The target is rare lipoprotein A from Pseudomonadota.

Target sequence: MGLPVSGLASTYSDFFINKMTASGDIYTHAGFTAALLPRERWREVPLGTKLKLTYQGRSVIVKVNDRGAGDGSMARVLDLSRAAYASLTGIPLSAITDKTAGIINLQSIVIVPPNSALGPVSK

Starting minibinder sequence: MRLIIEDGNLRFYIEQFRDENGNIKYLPEVYLIRDENGEEVEEPFGSDAGELDSLEEVKEFVEHFKKLVSQ

Structure prediction before any mutation:
């Protein structure tokens, strides 16, 4: 199963600050990272893959460094680091809380070259 | 394997799987349960991502969200 072109995304809880991701990275809210959902995509899109994500006219490049579920009542495709979520929503990183963070519907998900710079895409 | 944990108005779906090294891992999703016109509705939290390494950590994760909603 390949990477979808769009889909629902959540973000990371404060609970995960300084915990290890599936790739062995340490999670921080400030990084530009994502977890890939569900299991059937893990073989086709390996850890380390970079994605350009677009939501409401904003884009961000993230590194896939973690795994996520996908068997709940809502089919999600990615879990975004807080900084990636902040970049896409336009909400300042410091204003996002575990209680207020919402699910967003990404309008575009595209694999980009491995030398692509992480973070917000200007223009 | 899927674990379901319910506490008050919170419901946690925890997918248990064995990773490539044989370690048991837990992938959580968290929902707030509300009544809408006589039907149960699951409202997802947007901040439930991350991999958990043990049942002890699952318990801590559940407590994190219990504290969150009690504030």
């Amino acid at each position: 199963m390949g990477l979808p072109v769009s889909g629902l995304a959540s973000t990371y809880s404060d609970f995960f600050i300084n915990k290890m991701t599936a790739s062995g990275d340490i999670y921080t809210h400030a990084g530009f990272t994502a977890a890939l959902l569900p299991r059937e995509r893990w073989r086709e899109v390996p850890l380390g893959t970079k994605l350009k994500l677009t939501y409401q006219g904003r884009s961000v490049i993230v590194k896939v460094n973690d795994r996520g579920a996908g068997d709940g009542s809502m089919a999600r495709v990615l879990d975004l680091s807080r900084a990636a979520y902040a970049s896409l929503t336009g909400i300042p990183l410091s204003a996002i809380t575990d209680k207020t963070a919402g699910i967003i519907n990404l309008q575009s998900i595209v694999i980009v070259p491995p030398n692509s710079a992480l973070g917000p895409v200007s223009k | 394997m899927r674990l379901i944990i319910e506490d008050g108005n919170l419901r946690f779906y925890i997918e248990q799987f064995r990773d490539e090294n044989g370690n048991i891992k837990y992938l959580p999703e968290v929902y707030l349960i509300r009544d809408e016109n006589g039907e149960e509705v699951e409202e997802p939290f947007g901040s439930d991502a991350g991999e958990l390494d043990s049942l002890e950590e699952v318990k801590e994760f559940v407590e994190h969200f219990k504290k969150l909603v009690s504030q």

All structures and rankings here come from computed predictions of the interface, and none has been tested by experiment.

## Mutant 1

The starting design is the first incumbent, the best design so far, and it receives E60->D + H64->Y. Both helix residues rest against target F15, and H64 also hydrogen-bonds to target D98.

The mutant ranks far lower. It yields no reliable model of the complex, so the effects of the shorter acid and the larger ring remain unresolved.

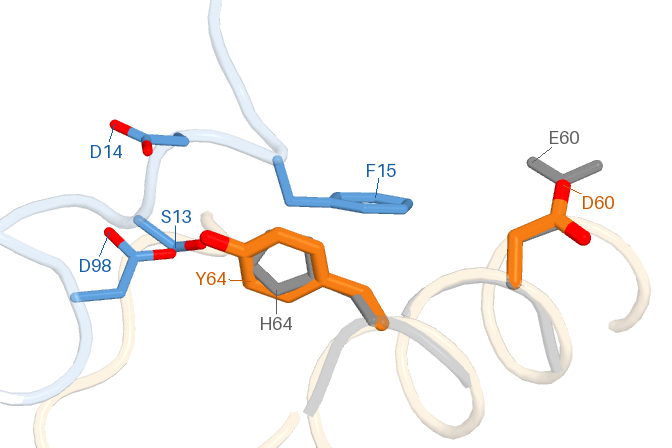
H64->Y and E60->D are laid onto the incumbent's pose near target F15 and D98, with old side chains gray, new ones orange and target residues blue. Dashes in these pictures mark polar contacts in a single prediction; the text follows the consensus of the predictions, so the two can differ.

## Mutant 2

In E15->Y + G46->Y, the original glutamate forms a salt bridge with target R39, and the glycine makes backbone hydrogen bonds with target T11 and A101.

This pair ranks far lower, and its placement is uncertain. Tyrosine cannot keep the salt bridge and may crowd the glycine's site, so either substitution could be responsible.

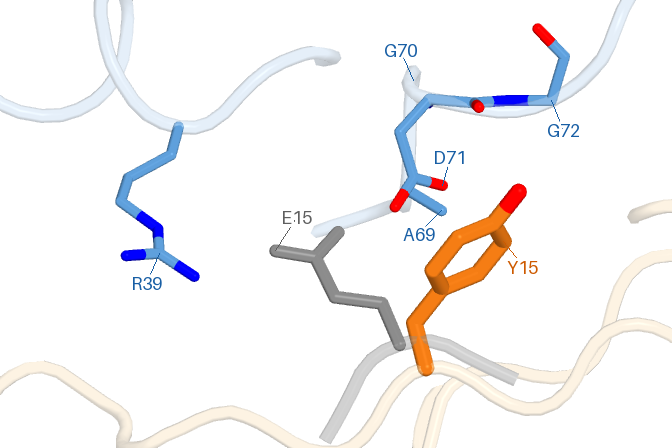
E15->Y is superimposed on the incumbent's pose beside target R39 and D71.

## Mutant 3

Next comes R2->Y + A49->M + G50->V. Binder R2 grazes target D71, A49 bonds to the target T11 backbone and meets Y12 and D79, and G50 brushes target Y12, F16 and D66.

The result ranks far lower. Y2 hydrogen-bonds to target D71, but M49 shifts to target A69 and R76, while V50 takes over contact with Y12 and D79. The added bulk seems to displace the binder's loop.

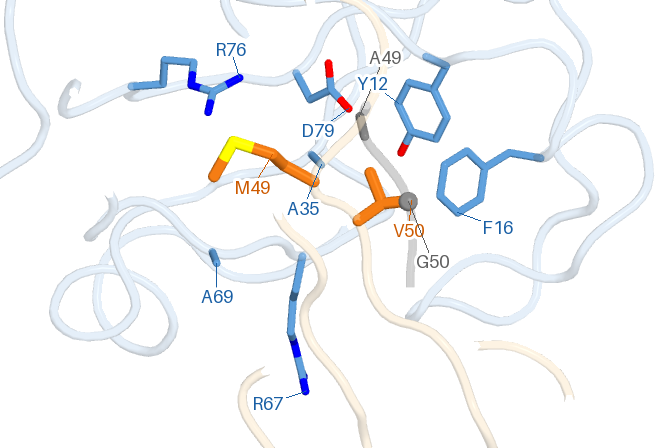
A49->M and G50->V appear among target Y12, F16, A69, R76 and D79.

## Mutant 4

Before Y31->I + D48->V + A49->L, binder Y31 hydrogen-bonds to the backbone of target S73 and M74. D48 and A49 both bond to the target T11 backbone, and D48 pairs with target R76.

Together the substitutions rank far lower. I31 merely touches target S73, V48 retains backbone bonding without the salt bridge, and L49 reaches target F16. The nonpolar contacts probably fail to repay the lost polar ones.

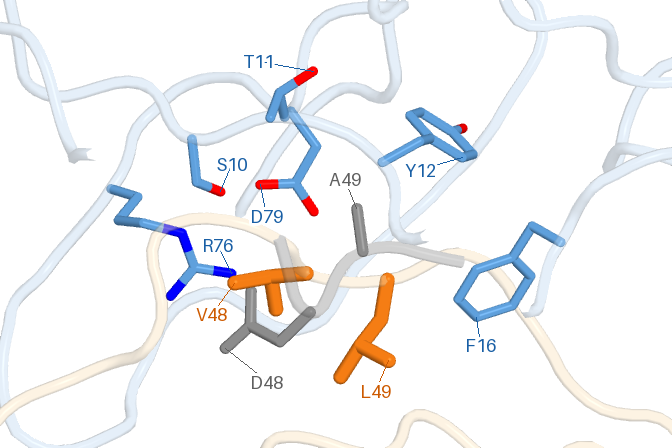
D48->V and A49->L are shown with target T11, F16, R76 and D79.

## Mutant 5

Y31->A + S47->Y replaces the tyrosine bonded to target S73 and M74, along with a loop serine that hydrogen-bonds to target S13 and D98.

The mutant ranks far lower and has no dependable pose. Alanine lacks the hydroxyl for the first set of bonds, and a ring may not fit the serine's space.

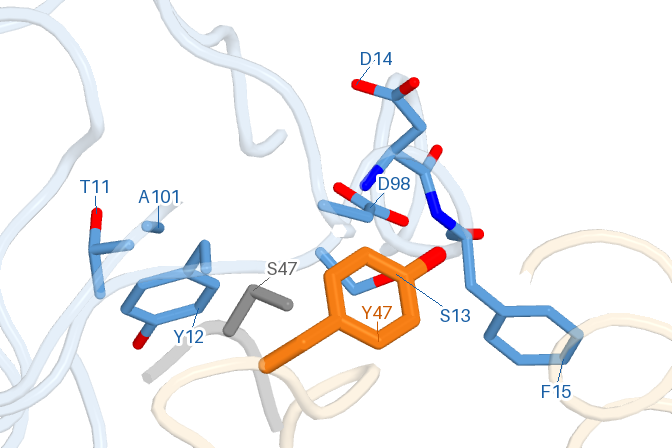
S47->Y is placed on the incumbent's pose near target S13 and D98.

## Mutant 6

G50->I + H64->F alters a glycine lying lightly against target Y12, F16 and D66, and the histidine that engages target F15 and D98.

It ranks far lower, with no trustworthy arrangement of the chains. Branched isoleucine may strain the loop, while phenylalanine cannot reproduce histidine's side-chain hydrogen bond.

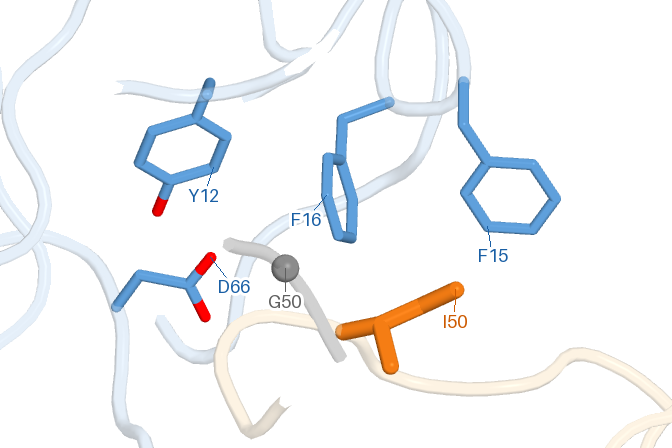
G50->I is shown near target Y12, F16 and D66.

## Mutant 7

With E15->D + F65->V, two side chains shrink: the glutamate paired with target R39 and a helix phenylalanine lying against target S13.

This design ranks lower. Neither replacement keeps a steady contact with the target, which suggests that both are too short here, even though aspartate preserves the charge.

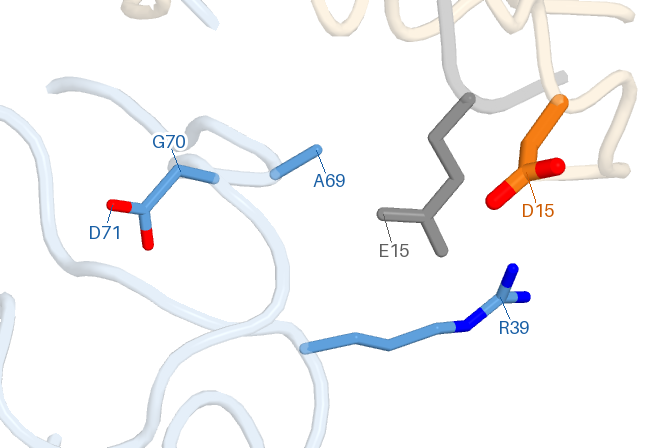
E15->D appears with target R39 and D71.

## Mutant 8

L52->Y + E60->K changes two neighbors of target F15. Binder L52, in the loop, also touches target F16.

The pair ranks far lower. No convincing complex emerges, leaving crowding by tyrosine and the helix's charge reversal as possible causes.

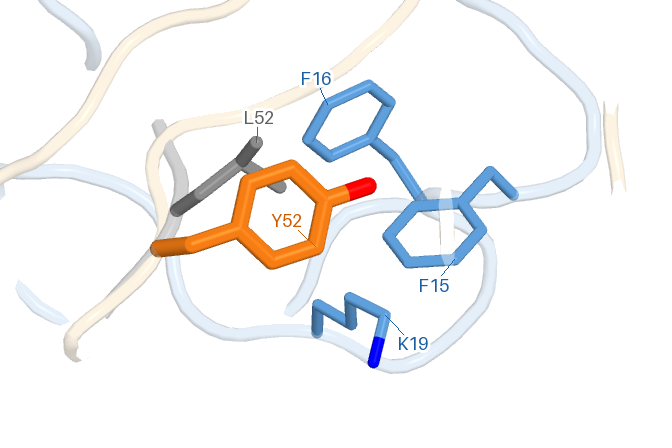
L52->Y is overlaid on the incumbent's pose beside target F15, F16 and K19.

## Mutant 9

G46->F + G50->S removes two loop glycines, the first bonded to the backbone of target T11 and A101, the second skimming target Y12, F16 and D66.

The mutant ranks lower. S50 gains a hydrogen bond to target D66, but F46 leans on target A101 with both backbone bonds gone, and binder S47 loses target D98. Those losses plausibly outweigh the gain.

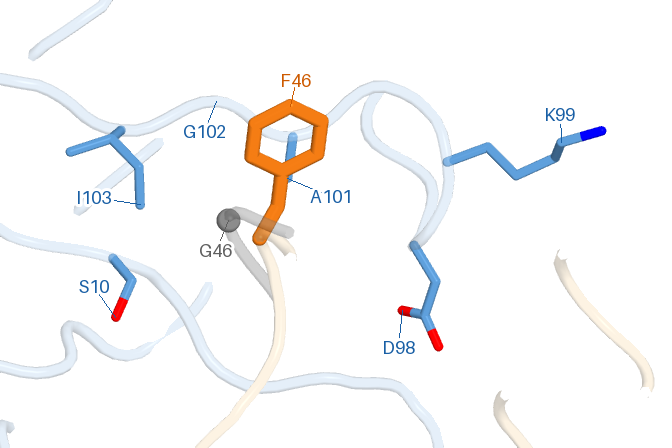
G46->F is drawn with target D98, A101 and I103.

## Mutant 10

E15->S + L27->V + E60->D shortens the partner of target R39, a strand leucine against target W42, G68 and A69, and a neighbor of target F15.

The combination ranks far lower. S15 disengages and V27 loses target W42, although D60 still meets F15. Binder G46 also loses its bond to target T11, so several separate losses may add up.

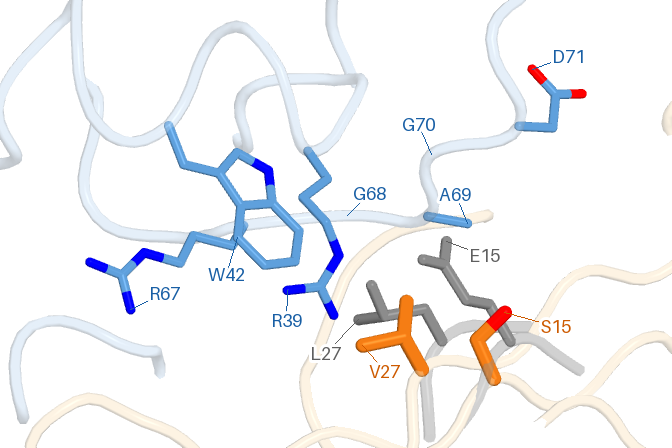
L27->V and E15->S are shown with target R39, W42, G68 and A69.

## Mutant 11

F17->Q + L68->K makes two hydrophobic positions polar. Binder F17 lies against target W42, and L68 against target D98 and K99.

This mutant ranks lower. Q17 touches target R39 instead, and K68 forms a salt bridge with target D14 while leaving K99. The new charge pair apparently does not compensate for the lost packing.

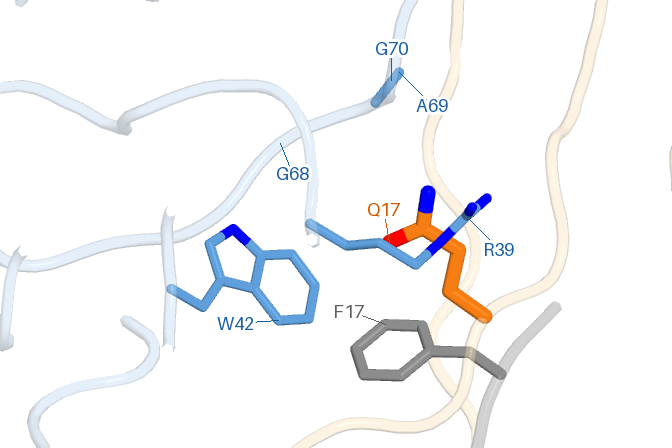
F17->Q appears beside target R39 and W42.

## Mutant 12

S47->A + A49->G trims the loop. Binder S47 hydrogen-bonds to target S13 and D98, while A49 bonds to target T11 and sits against Y12 and D79.

The pair ranks higher and becomes the incumbent. A47 keeps the serine's packing without its hydrogen bonds, and G49 makes only light contact. However, new backbone bonds join binder D48 to target S13 and binder E51 to target R67. A slimmer, more flexible loop may settle better against the target backbone, though neither substitution is tested alone.

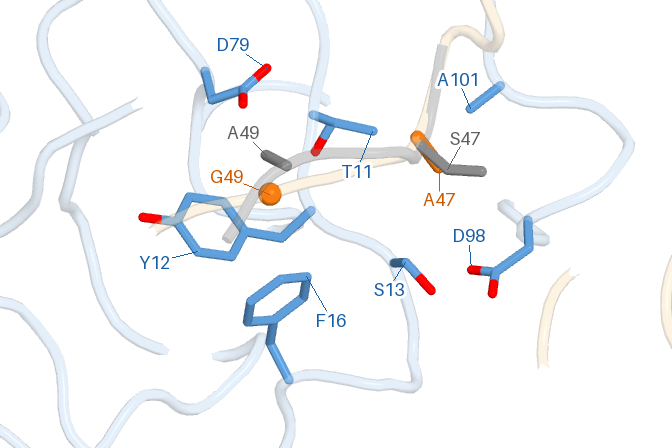
S47->A and A49->G are shown among target T11, Y12, S13, D79 and D98.

## Mutant 13

The new incumbent receives G49->A + F61->N + H64->W. Binder G49 brushes target T11, Y12, F16 and D79. F61 covers target F15 and F16, and H64 touches F15 while hydrogen-bonding to target S13 and D98.

The mutant ranks far lower and cannot be placed reliably. Lost aromatic packing, an oversized tryptophan and the restored loop methyl could each contribute.

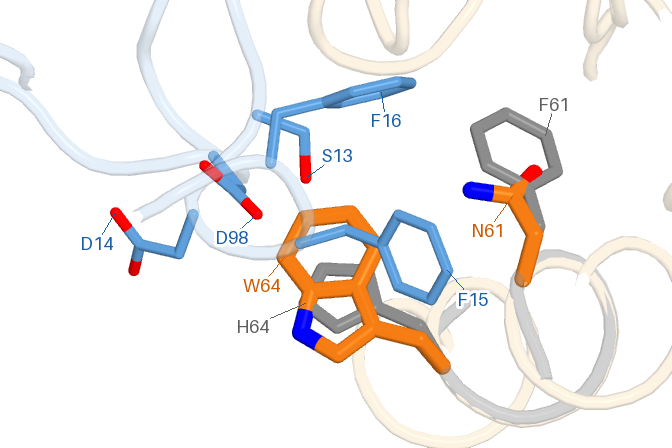
H64->W and F61->N are laid onto the incumbent's pose near target F15, F16 and D98.

## Mutant 14

Y31->T + H64->N substitutes smaller polar residues for the tyrosine bonded to target S73 and the histidine contacting target S13, F15 and D98.

It ranks far lower, leaving no credible pose to inspect. Both replacements can form hydrogen bonds, but they may lack the reach and packing surface of the rings.

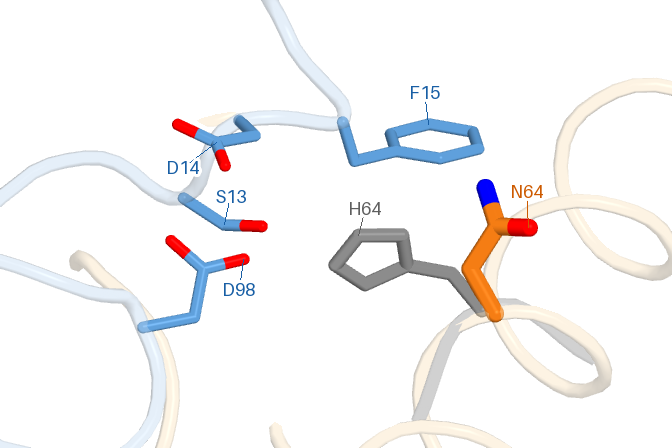
H64->N is superimposed on the incumbent's pose beside target S13, F15 and D98.

## Mutant 15

In F17->P + D48->G, the outgoing phenylalanine touches target R39 and W42. The aspartate pairs with target R76 and makes backbone bonds to target T11 and S13.

The design ranks lower. P17 retains only R39, and G48 keeps the backbone bonds without the salt bridge. The missing side-chain contacts are a likely cost, and proline generally suits strands poorly.

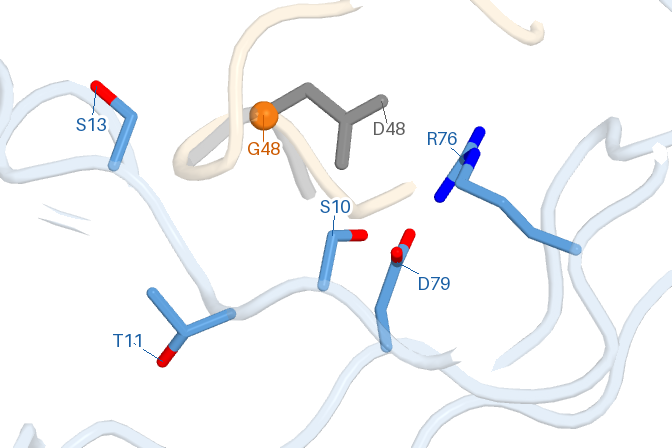
D48->G is drawn with target T11, S13 and R76.

## Mutant 16

E42->D + G46->P + E51->T affects residues hydrogen-bonded to target S73, T11 and R67, respectively. Binder E51 also touches target A22 and lies near the like-charged D66.

This set ranks lower. D42 and P46 keep their bonds, and P46 adds contact with target A101 and G102. T51 touches target R67 without the backbone bond, and binder E20 loses its salt bridge to that arginine. These losses, or proline's rigidity, may explain the result.

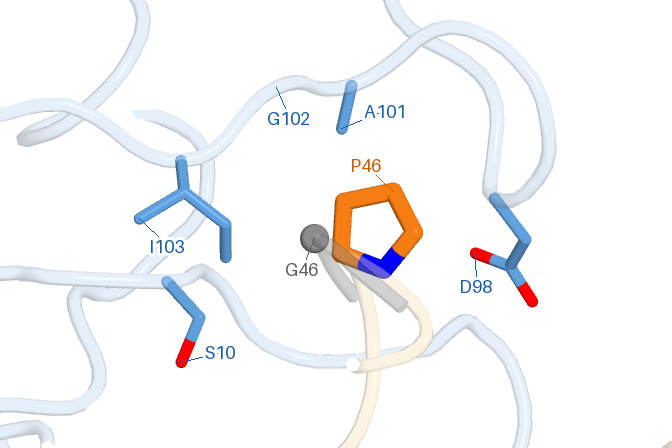
G46->P appears near target A101, G102 and I103.

## Mutant 17

A47->S + G50->H + E51->I falls entirely within the loop. Binder A47 touches target S13 and D98, G50 skims the surface around target F16 and D66, and E51 bonds to the target R67 backbone.

The mutant ranks far lower. H50 presses against F16 and D66, and I51 keeps the backbone bond, but binder D48 loses its bond to target S13 and E20 its bridge to target R67. Bulk at position 50 may again disturb the loop.

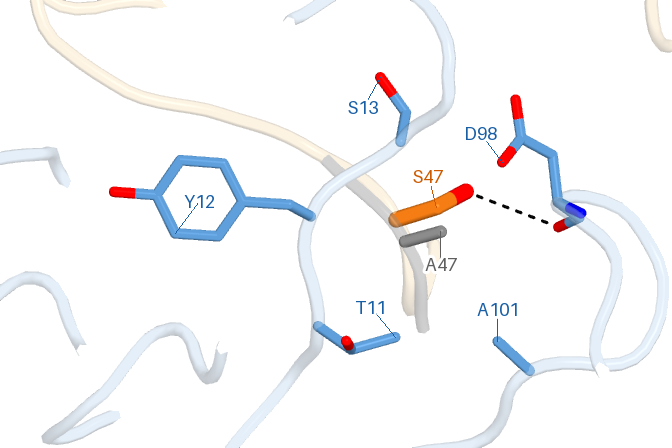
A47->S is shown with target S13 and D98.

## Mutant 18

Ahead of E20->D + E51->T + V58->I, binder E20 forms a salt bridge with target R67, and E51 bonds to that residue's backbone near target D66. V58, in the helix, has no consistent target contact.

The trio ranks higher and is carried forward. D20 keeps the bridge and adds packing against target W42, L47 and R67. Binder F17 gains target R67, G68 and A69, although both it and E15 leave target R39. T51 makes only slight contact, and I58 no steady contact.

Closer packing and less repulsion near target D66 are plausible reasons. E51->T also occurs in the lower-ranking mutant 16, however, and no single substitution can take the credit.

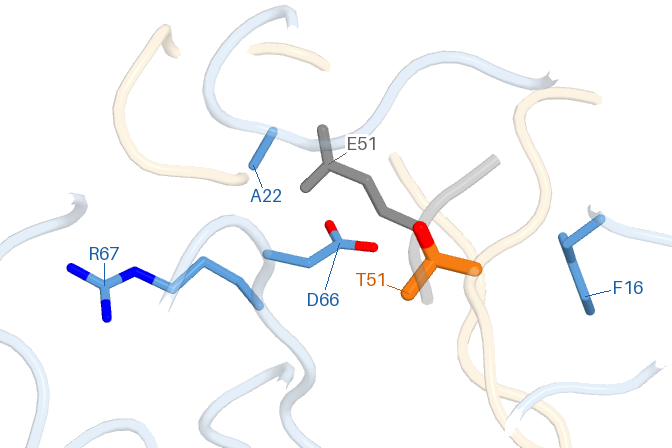
E51->T is drawn among target F16, A22, D66 and R67.

## Mutant 19

E15->D + L27->S + H64->Y is applied to this incumbent. Binder E15 now touches only target A69, L27 meets target L37, G68 and A69, and H64 engages target S13, F15 and D98.

The mutant ranks about level, and the incumbent stays. D15 grazes A69, S27 loses L37 but hydrogen-bonds to the A69 backbone, and Y64 preserves the F15 packing and D98 bond. Shortening E15 may cost little once its salt bridge is gone. H64->Y, part of mutant 1, appears tolerable in this setting.

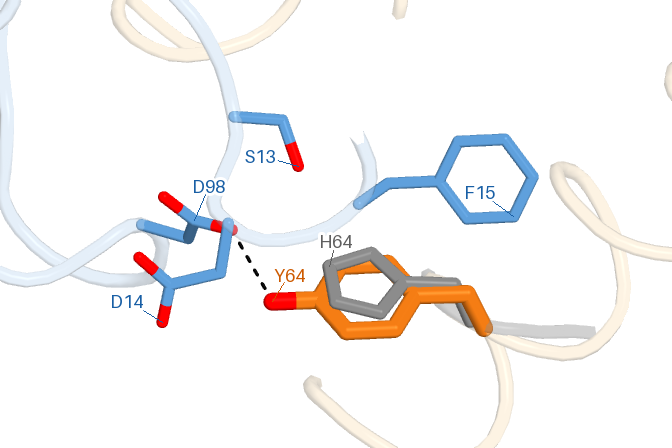
H64->Y is shown beside target S13, F15 and D98.

## What the predictions favor

The best design is mutant 18, which carries E20->D + S47->A + A49->G + E51->T + V58->I. It ranks far higher than the start, and its interface is predicted with confidence.

Final sequence: MRLIIEDGNLRFYIEQFRDDNGNIKYLPEVYLIRDENGEEVEEPFGADGGTLDSLEEIKEFVEHFKKLVSQ

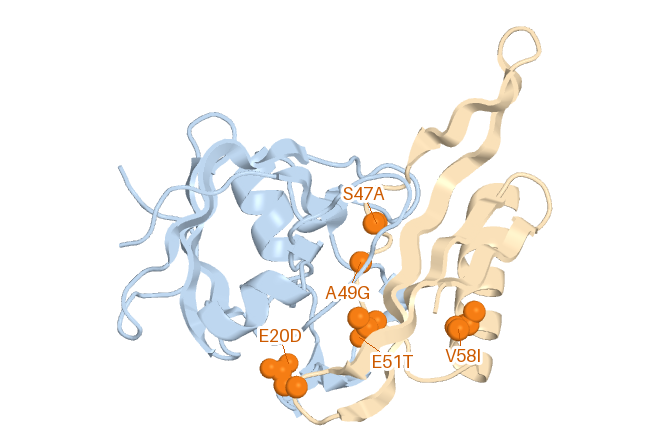
The final complex shows the target in pale blue and the binder in pale orange, with side chains that differ from the start as orange spheres.

The predictions favor a compact binder loop at positions 46 to 50, whose backbone hydrogen-bonds to target T11, S13, D79 and A101. The preferred pattern has glycine at 46, 49 and 50, alanine at 47, and aspartate at 48 to pair with target R76. Binder E29 and Y31 add a salt bridge and a hydrogen bond to the same arginine.

Around this loop, the models favor hydrophobic side chains on the target's aromatic patches: binder L52 and F61 on target F15 and F16, and binder F17 on target W42. A short acid at binder position 20 suits target R67. At position 64, the favored residue is a ring that can both touch target F15 and hydrogen-bond to target D98, meaning histidine or, in one setting, tyrosine.

The predictions disfavor bulky replacements for the loop glycines, removal of the acid at 48, and loss of the binder's rings at 17, 31, 61 or 64. Because every mutant combines substitutions, these preferences for individual positions remain inferences.